A nanobody against fungal prefoldin subunit 4

We begin with a nanobody modelled against the helices of prefoldin subunit 4 from Agaricomycotina, its CDR2 reaching over to a loop near the target's N-terminus. Every structure and every effect on binding here comes from computer prediction, and none has been measured.

The target sequence is: MSLLPPEEEGDGVEVAWEDQQRINTFSKLNNRLSDIQDLLKAKNEEKEYYDDLSTELELADEDDPQPVMYKIGEAFFYLPLRDARRQLKGDLKKYEKEIEGLESKAEECEKGMKELKVLLYAKFGKQINLETTS

The starting nanobody is: DVQLVESGGGLVQPGGSLRLSCAASGDIRSFLVMGWYRQAPGKQRELVATIYYNGRRYYADSVKGRFTISRDNAKNTVYLQMNSLRPEDTAVYYCNALKFESPDDLTLYWGQGTLVTVSS

Structure prediction before any mutation:
């Protein structure tokens, strides 16, 4: 019956091409989610500086304004209080938009991965335990 | 905590061969699937080959007939034999494994990657 020795096959549930596609998609989503989480961590850490500065500038004396040390790129500059507040409002808005976008993309990845887990467990979950020896 | 360690990458001429190894820190029979992916500079990571808990194997069309995935359960190691190598096979090759830690926890593990360069 087998003049053509096949790939190694054990007992258990047949693995279809669609299952391989689900595995590949899960792996891609997993990598993408990890990358997004790293970006979110970095963006939130960068934003902390500006959040703290926002709190500090709310308490600044407008009648005797002091120059504000402000981070632009990798360097710091002194800005007049009014300019610092204007720049800060813009920079916080940019961080908020970027973080919200990344969070939305992460949620999409998590949803897709959850759907794939359900399908893969339904087909293979119990069978893996039965295939420990042959 | 599954750890995967690849080895066997290097520089080879077109038409040559290499054998990659992926040693796992746990019993590979408990994984749903182990496999090899690759990523060339500026490209997305792509599937090369997989081997399932029951021995079923899959290959990307671009490597069928040239690459062979295999495993040694006693050594908890998966291999990728790469023959008739071409410059377009140049990439970092990653081993991975997928395991149900519980019904709700499907975990993907990756190795660190090993570089394969095919240069004329």
């Amino acid at each position: 019956m087998s003049l053509l020795p096949p790939e190694e096959e054990g007992d258990g549930v047949e693995v279809a091409w669609e299952d391989q596609q689900r595995i590949n998609t899960f792996s891609k989503l997993n990598n993408r989610l990890s990358d997004i989480q790293d970006l979110l961590k970095a963006k939130n850490e960068e934003k902390e500086y500006y959040d703290d500065l926002s709190t500090e500038l709310e308490l600044a004396d407008e009648d005797d304004p002091q120059p504000v040390m402000y981070k632009i790129g990798e360097a710091f500059f002194y800005l007049p209080l009014r300019d610092a507040r204007r720049q800060l409002k813009g920079d916080l808005k940019k961080y908020e938009k970027e973080i919200e976008g990344l969070e939305s993309k992460a949620e999409e990845c998590e949803k897709g991965m959850k759907e794939l887990k359900v399908l893969l467990y339904a087909k293979f979950g119990k069978q893996i335990n039965l295939e420990t020896t042959s | 905590d599954v750890q995967l360690v690849e080895s066997g990458g290097g520089l080879v001429q077109p038409g040559g061969s290499l054998r990659l190894s992926c040693a796992a820190s746990g019993d590979i029979r408990s994984f749903l699937v182990m496999g090899w992916y690759r990523q060339a500079p500026g490209k997305q990571r792509e599937l090369v080959a997989t081997i399932y808990y029951n021995g079923r194997r899959y290959y990307a069309d671009s490597v069928k007939g040239r690459f062979t995935i295999s495993r040694d359960n006693a050594k908890n190691t998966v291999y990728l034999q790469m023959n008739s190598l071409r410059p377009e096979d140049t990439a970092v090759y990653y081993c991975n494994a997928l395991k149900f830690e519980s019904p709700d926890d499907l975990t993907l593990y990756w190795g660190q990657g090993t570089l394969v360069t095919v240069s004329s």

Numbering runs sequentially along each chain, rather than by an antibody scheme. The binder's CDR2 lies along target residues E7 to W17. Its CDR3 covers target F26, K117, L120 and Y121, while binder L32 and Y53 rest against target F124 and I128. Each trial modifies the best design so far, the incumbent, and is compared with it.

The first trial is Y58S, in CDR2, and predicted binding is stronger. The tyrosine hydrogen-bonds to the backbone of target V15, A16 and W17, whereas serine only grazes target Q20. Why would giving up those bonds help? The nanobody shifts: binder Y53 gains contact with target V15, while binder Y37, L47 and T50 lose contacts with target S27 and Q20. The large ring may have been holding the binder in a less favorable position. Y58S is carried forward.

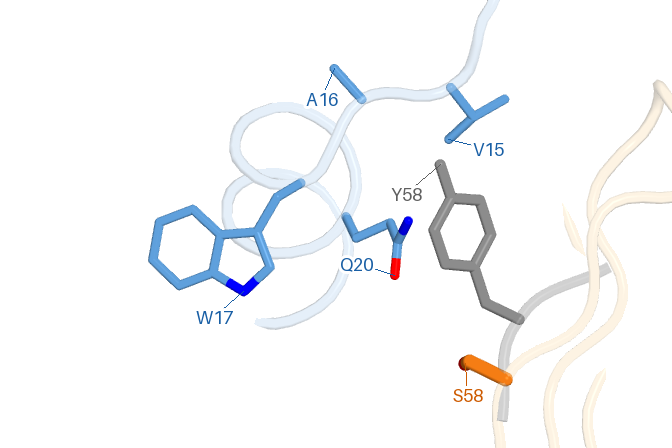
Y58S beside target V15, A16, W17 and Q20, with the old side chain gray, the new one orange and target residues blue. Dashes in these pictures mark polar contacts in a single prediction; the description keeps to bonds found in a majority of the models.

Next come R56Q in CDR2 and L108V in CDR3, and the modelled interface improves. In the shifted pose, the arginine only brushes target E14, V15 and Q20. Glutamine lies against V15 and hydrogen-bonds to its backbone, a natural job for an amide beside a loop. Valine keeps the leucine's contact with target N30 and adds F26. Either could be responsible, and both enter the incumbent.

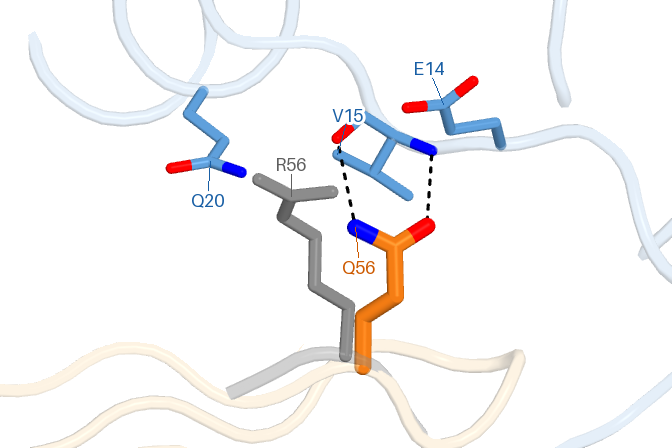
R56Q with target E14, V15 and Q20.

Pairing Y53F in CDR2 with V108Y in CDR3 gives a poorer predicted binder. Phenylalanine stays against target F124, Q127 and I128, but loses the tyrosine's contact with G12 and its hydrogen bond to the V13 backbone. The new tyrosine at 108 keeps target F26 and N30 and adds a hydrogen bond to S27. This trial alone cannot tell us which change does the harm, and neither is kept.

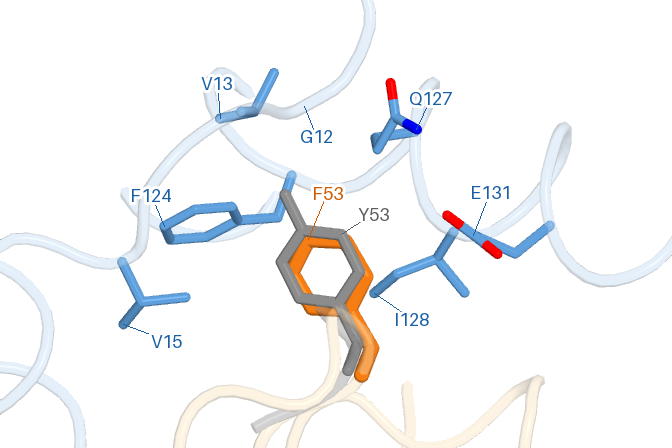
Y53F with target G12, V13, V15, F124, Q127, I128 and E131.

With V33A in CDR1 and D104E in CDR3, predicted affinity increases. Valine sits against target I23, which the smaller alanine hardly reaches. Residue 104 hydrogen-bonds to target K117 through its own backbone, whichever acid it carries. These contacts do not explain the gain. Both substitutions join the incumbent.

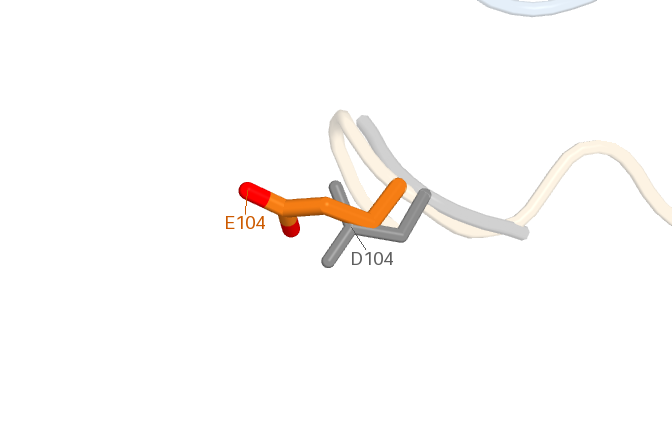
D104E, with no target residue near enough to be drawn.

The next trial, P103F in CDR3, leaves predicted binding about the same. Either ring lies against target Y121. Around it, binder F100 picks up target I128, and binder E104 trades its backbone hydrogen bond to K117 for contact with V118 and Y121. Gains and losses may simply cancel, and the proline stays.

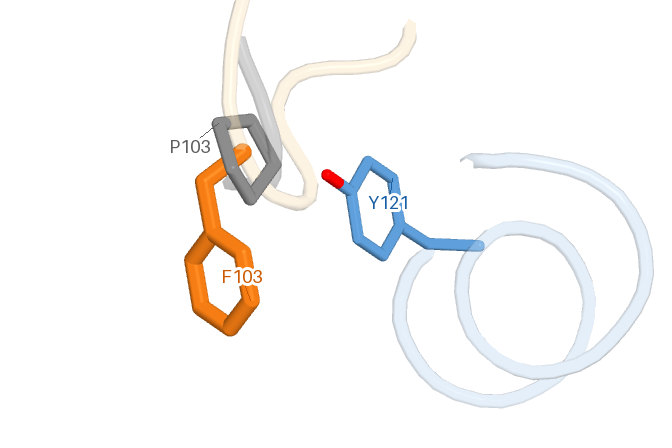
P103F beside target Y121.

Now we try Y53F by itself, and predicted affinity is essentially unchanged. The hydrogen bond to the target's V13 backbone goes, along with contacts to G12 and E131, but the ring remains against V15, F124, Q127 and I128. The hydroxyl therefore looks dispensable. That casts suspicion on V108Y in the earlier pair, perhaps for its bulk, although the incumbent has changed in between. We keep the tyrosine at 53.

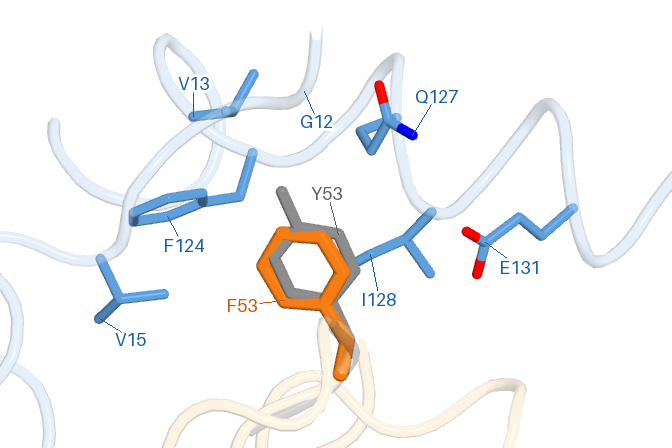
Y53F with target G12, V13, V15, F124, Q127, I128 and E131.

Y52D, one position earlier in CDR2, is predicted to weaken binding. The tyrosine spans target V15, Q20 and I23, while aspartate makes only a glancing contact with Q20. Binder A33, Q56 and S58 pick up contacts with I23 or Q20, but binder Y53 and N54 lose their hydrogen bonds to the target's V13 backbone. A short, charged side chain is probably a poor cover for this largely nonpolar patch. The incumbent stands.

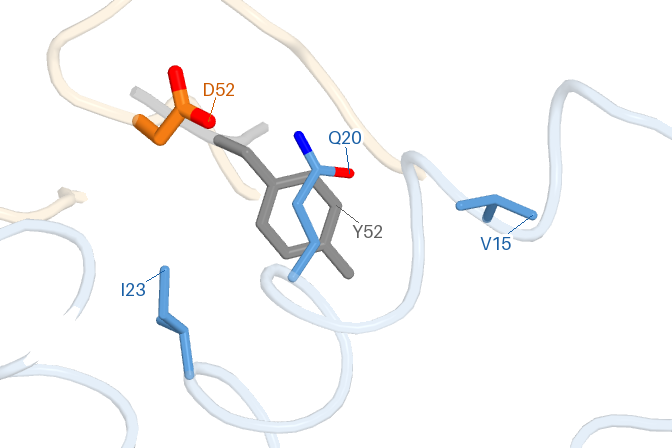
Y52D with target V15, Q20 and I23.

With G55P, also in CDR2, the modelled interface is much as before. Glycine just skims target E9, and proline rests against E8. The loop seems to tolerate a more rigid residue here without profiting from it, so the glycine remains.

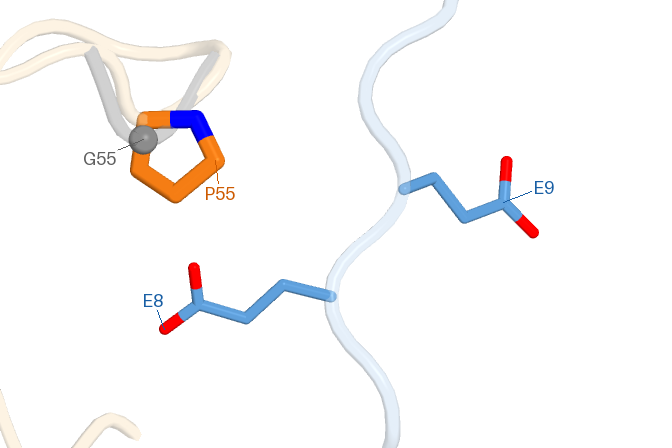
G55P beside target E8 and E9.

F100Y, in CDR3, makes a far poorer predicted binder. The phenylalanine nestles against target L120, Y121 and G125. The tyrosine turns up at a different part of the target, hydrogen-bonding to D83 and touching R86, while binder Y53 loses target V15 and binder W110 loses N31. One added hydroxyl accounts for all this, plausibly because the original site offers it neither room nor a polar partner. We retain the phenylalanine.

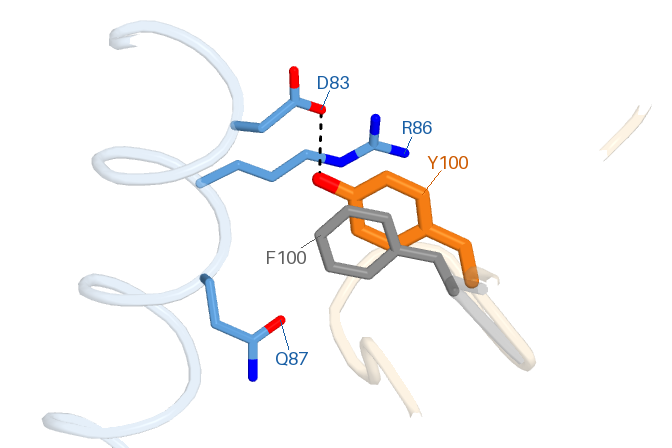
F100Y with target D83, R86 and Q87, the incumbent superimposed on the variant's pose.

We return to CDR2 for Y53R, and predicted binding is much weaker. The tyrosine bridges the target's N-terminal loop and the helix bearing F124 and I128. Arginine finds no stable partner, and the nanobody adopts another pose. Since phenylalanine is tolerated here, the likely requirement is an uncharged aromatic ring, which a flexible, charged chain cannot replace. The incumbent is unchanged.

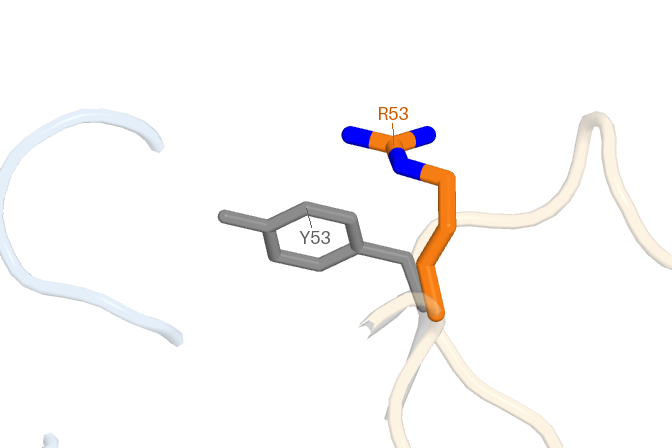
Y53R, with the incumbent superimposed on the variant's pose and no target residue near enough to be drawn.

Y52F in CDR2, together with E104D in CDR3, has no appreciable effect on predicted affinity. Phenylalanine covers target V15, Q20 and I23 just as tyrosine does, aspartate keeps the backbone bond to target K117, and binder S58 gains a hydrogen bond to Q20. Set beside Y52D, this suggests that the ring is what matters at 52. It also hints that the earlier gain owed more to V33A than to D104E, though no trial isolates either. The pair is not adopted.

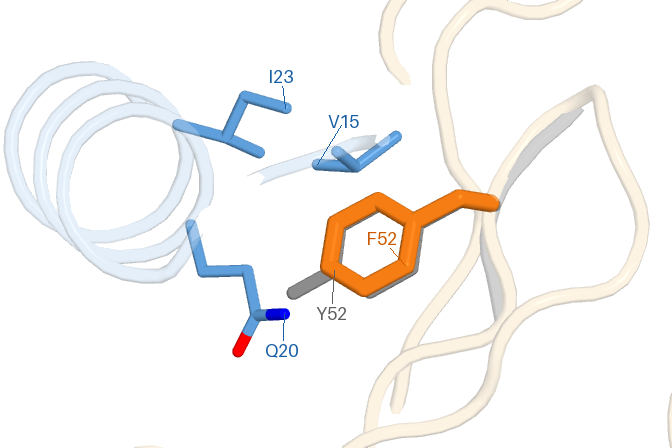
Y52F with target V15, Q20 and I23.

Q56R and S58Y restore the original CDR2, and the modelled interface deteriorates sharply. Tyrosine regains its hydrogen bonds to the backbone of target V15, A16 and W17, and binder T50 and Y52 bond to Q20. However, arginine lacks the glutamine's bond to V15, binder Y53 loses contact with V15, and binder E104 loses its bond to target K117. As in the first trial, a well-connected Y58 seems to come at the expense of the fit elsewhere, although here the arginine may share the blame. Q56 and S58 stay.

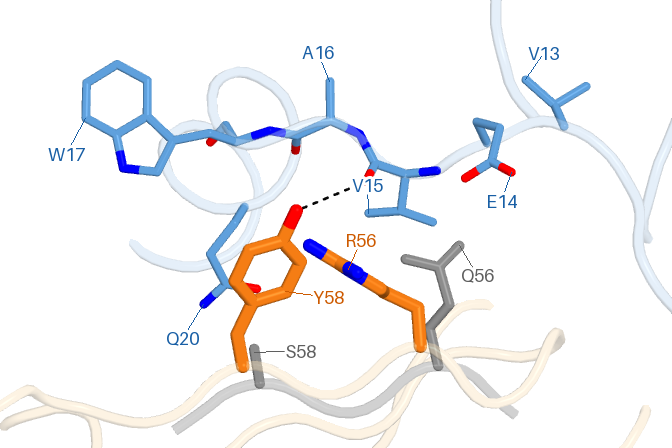
Q56R and S58Y with target V13, E14, V15, A16, W17 and Q20.

For L106K, in CDR3, predicted affinity decreases steeply. The leucine lies against target F26 and K117. The lysine variant cannot be placed with confidence, so we have no new contacts to interpret. A reasonable inference is that a positive charge is unwelcome beside a nonpolar ring and another lysine. The leucine is kept.

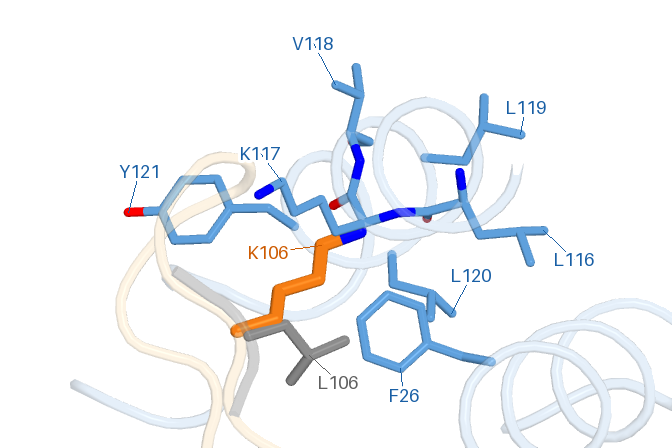
L106K with target F26 and L116 through Y121, the variant superimposed on the incumbent's pose.

L98V, also in CDR3, is neither a better nor a poorer predicted binder. The leucine only lightly touches target I23, F26 and S27. Valine grazes I23 and S27, and binder L106 gains contact with target L120. There seems to be little to lose by shortening this side chain, and the incumbent stands.

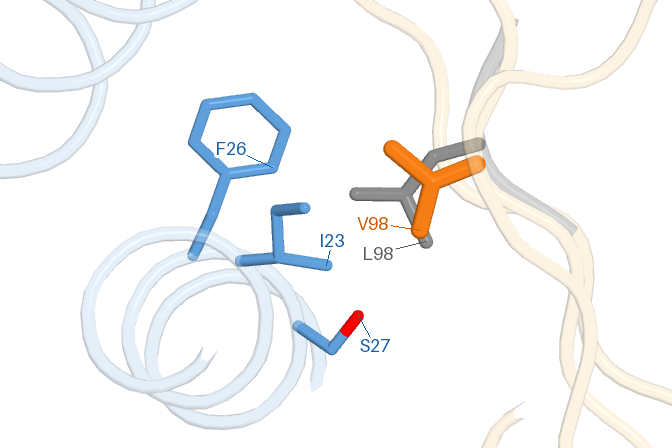
L98V with target I23, F26 and S27.

A33E in CDR1 with E104W in CDR3 is predicted to weaken binding. Glutamate makes fuller contact with target I23 than alanine does, but brings a charge against a hydrocarbon side chain. Tryptophan loses the backbone hydrogen bond to target K117 and hardly touches that residue, while binder F100 gains target I128. P103F lost the same bond without penalty, so the charge at 33 or the bulk at 104 is a likelier cause. We cannot separate them, and both are discarded.

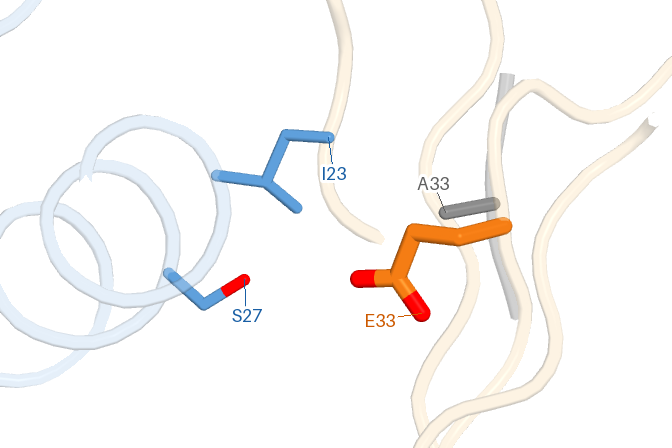
A33E with target I23 and S27.

The best design overall thus carries V33A, R56Q, Y58S, D104E and L108V. It is a far better predicted binder than the start, and its interface is modelled with confidence.

Its sequence is: DVQLVESGGGLVQPGGSLRLSCAASGDIRSFLAMGWYRQAPGKQRELVATIYYNGQRSYADSVKGRFTISRDNAKNTVYLQMNSLRPEDTAVYYCNALKFESPEDLTVYWGQGTLVTVSS

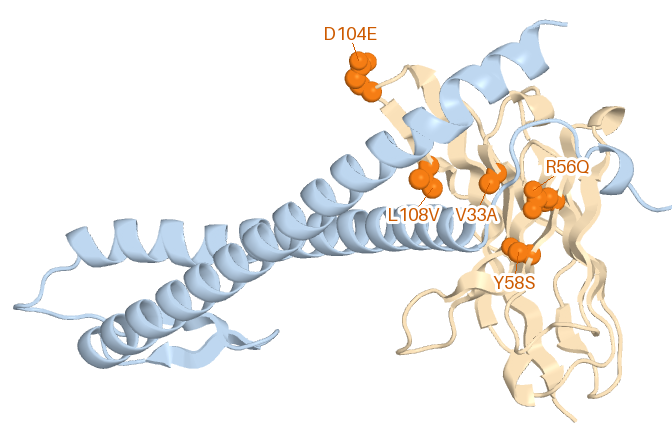
The final complex, with the target pale blue, the binder pale orange and side chains that differ from the start as orange spheres.

So what does this target want from a binder? The predictions favor aromatic rings at binder 52, over target V15, Q20 and I23, and at 53, against V15, F124 and I128, with tyrosine or phenylalanine serving at either. They favor phenylalanine at 100, against target L120, Y121 and G125, and leucine at 106, against F26 and K117. Around that core, they prefer a small serine at 58 and, on the evidence of paired substitutions, glutamine at 56 for the target's V15 backbone and compact nonpolar residues at 33 and 108. Positions 55, 98 and 103 tolerate the changes tried. Binder L32 and the framework also contribute contacts, including a salt bridge from binder E46 to target K28, but these are untested.

The predictions argue against aspartate at 52, positive charges at 53 and 106, a hydroxyl on the ring at 100 and tyrosine at 58. Above all, they favor keeping the target's nonpolar patches covered, even at the cost of hydrogen bonds elsewhere.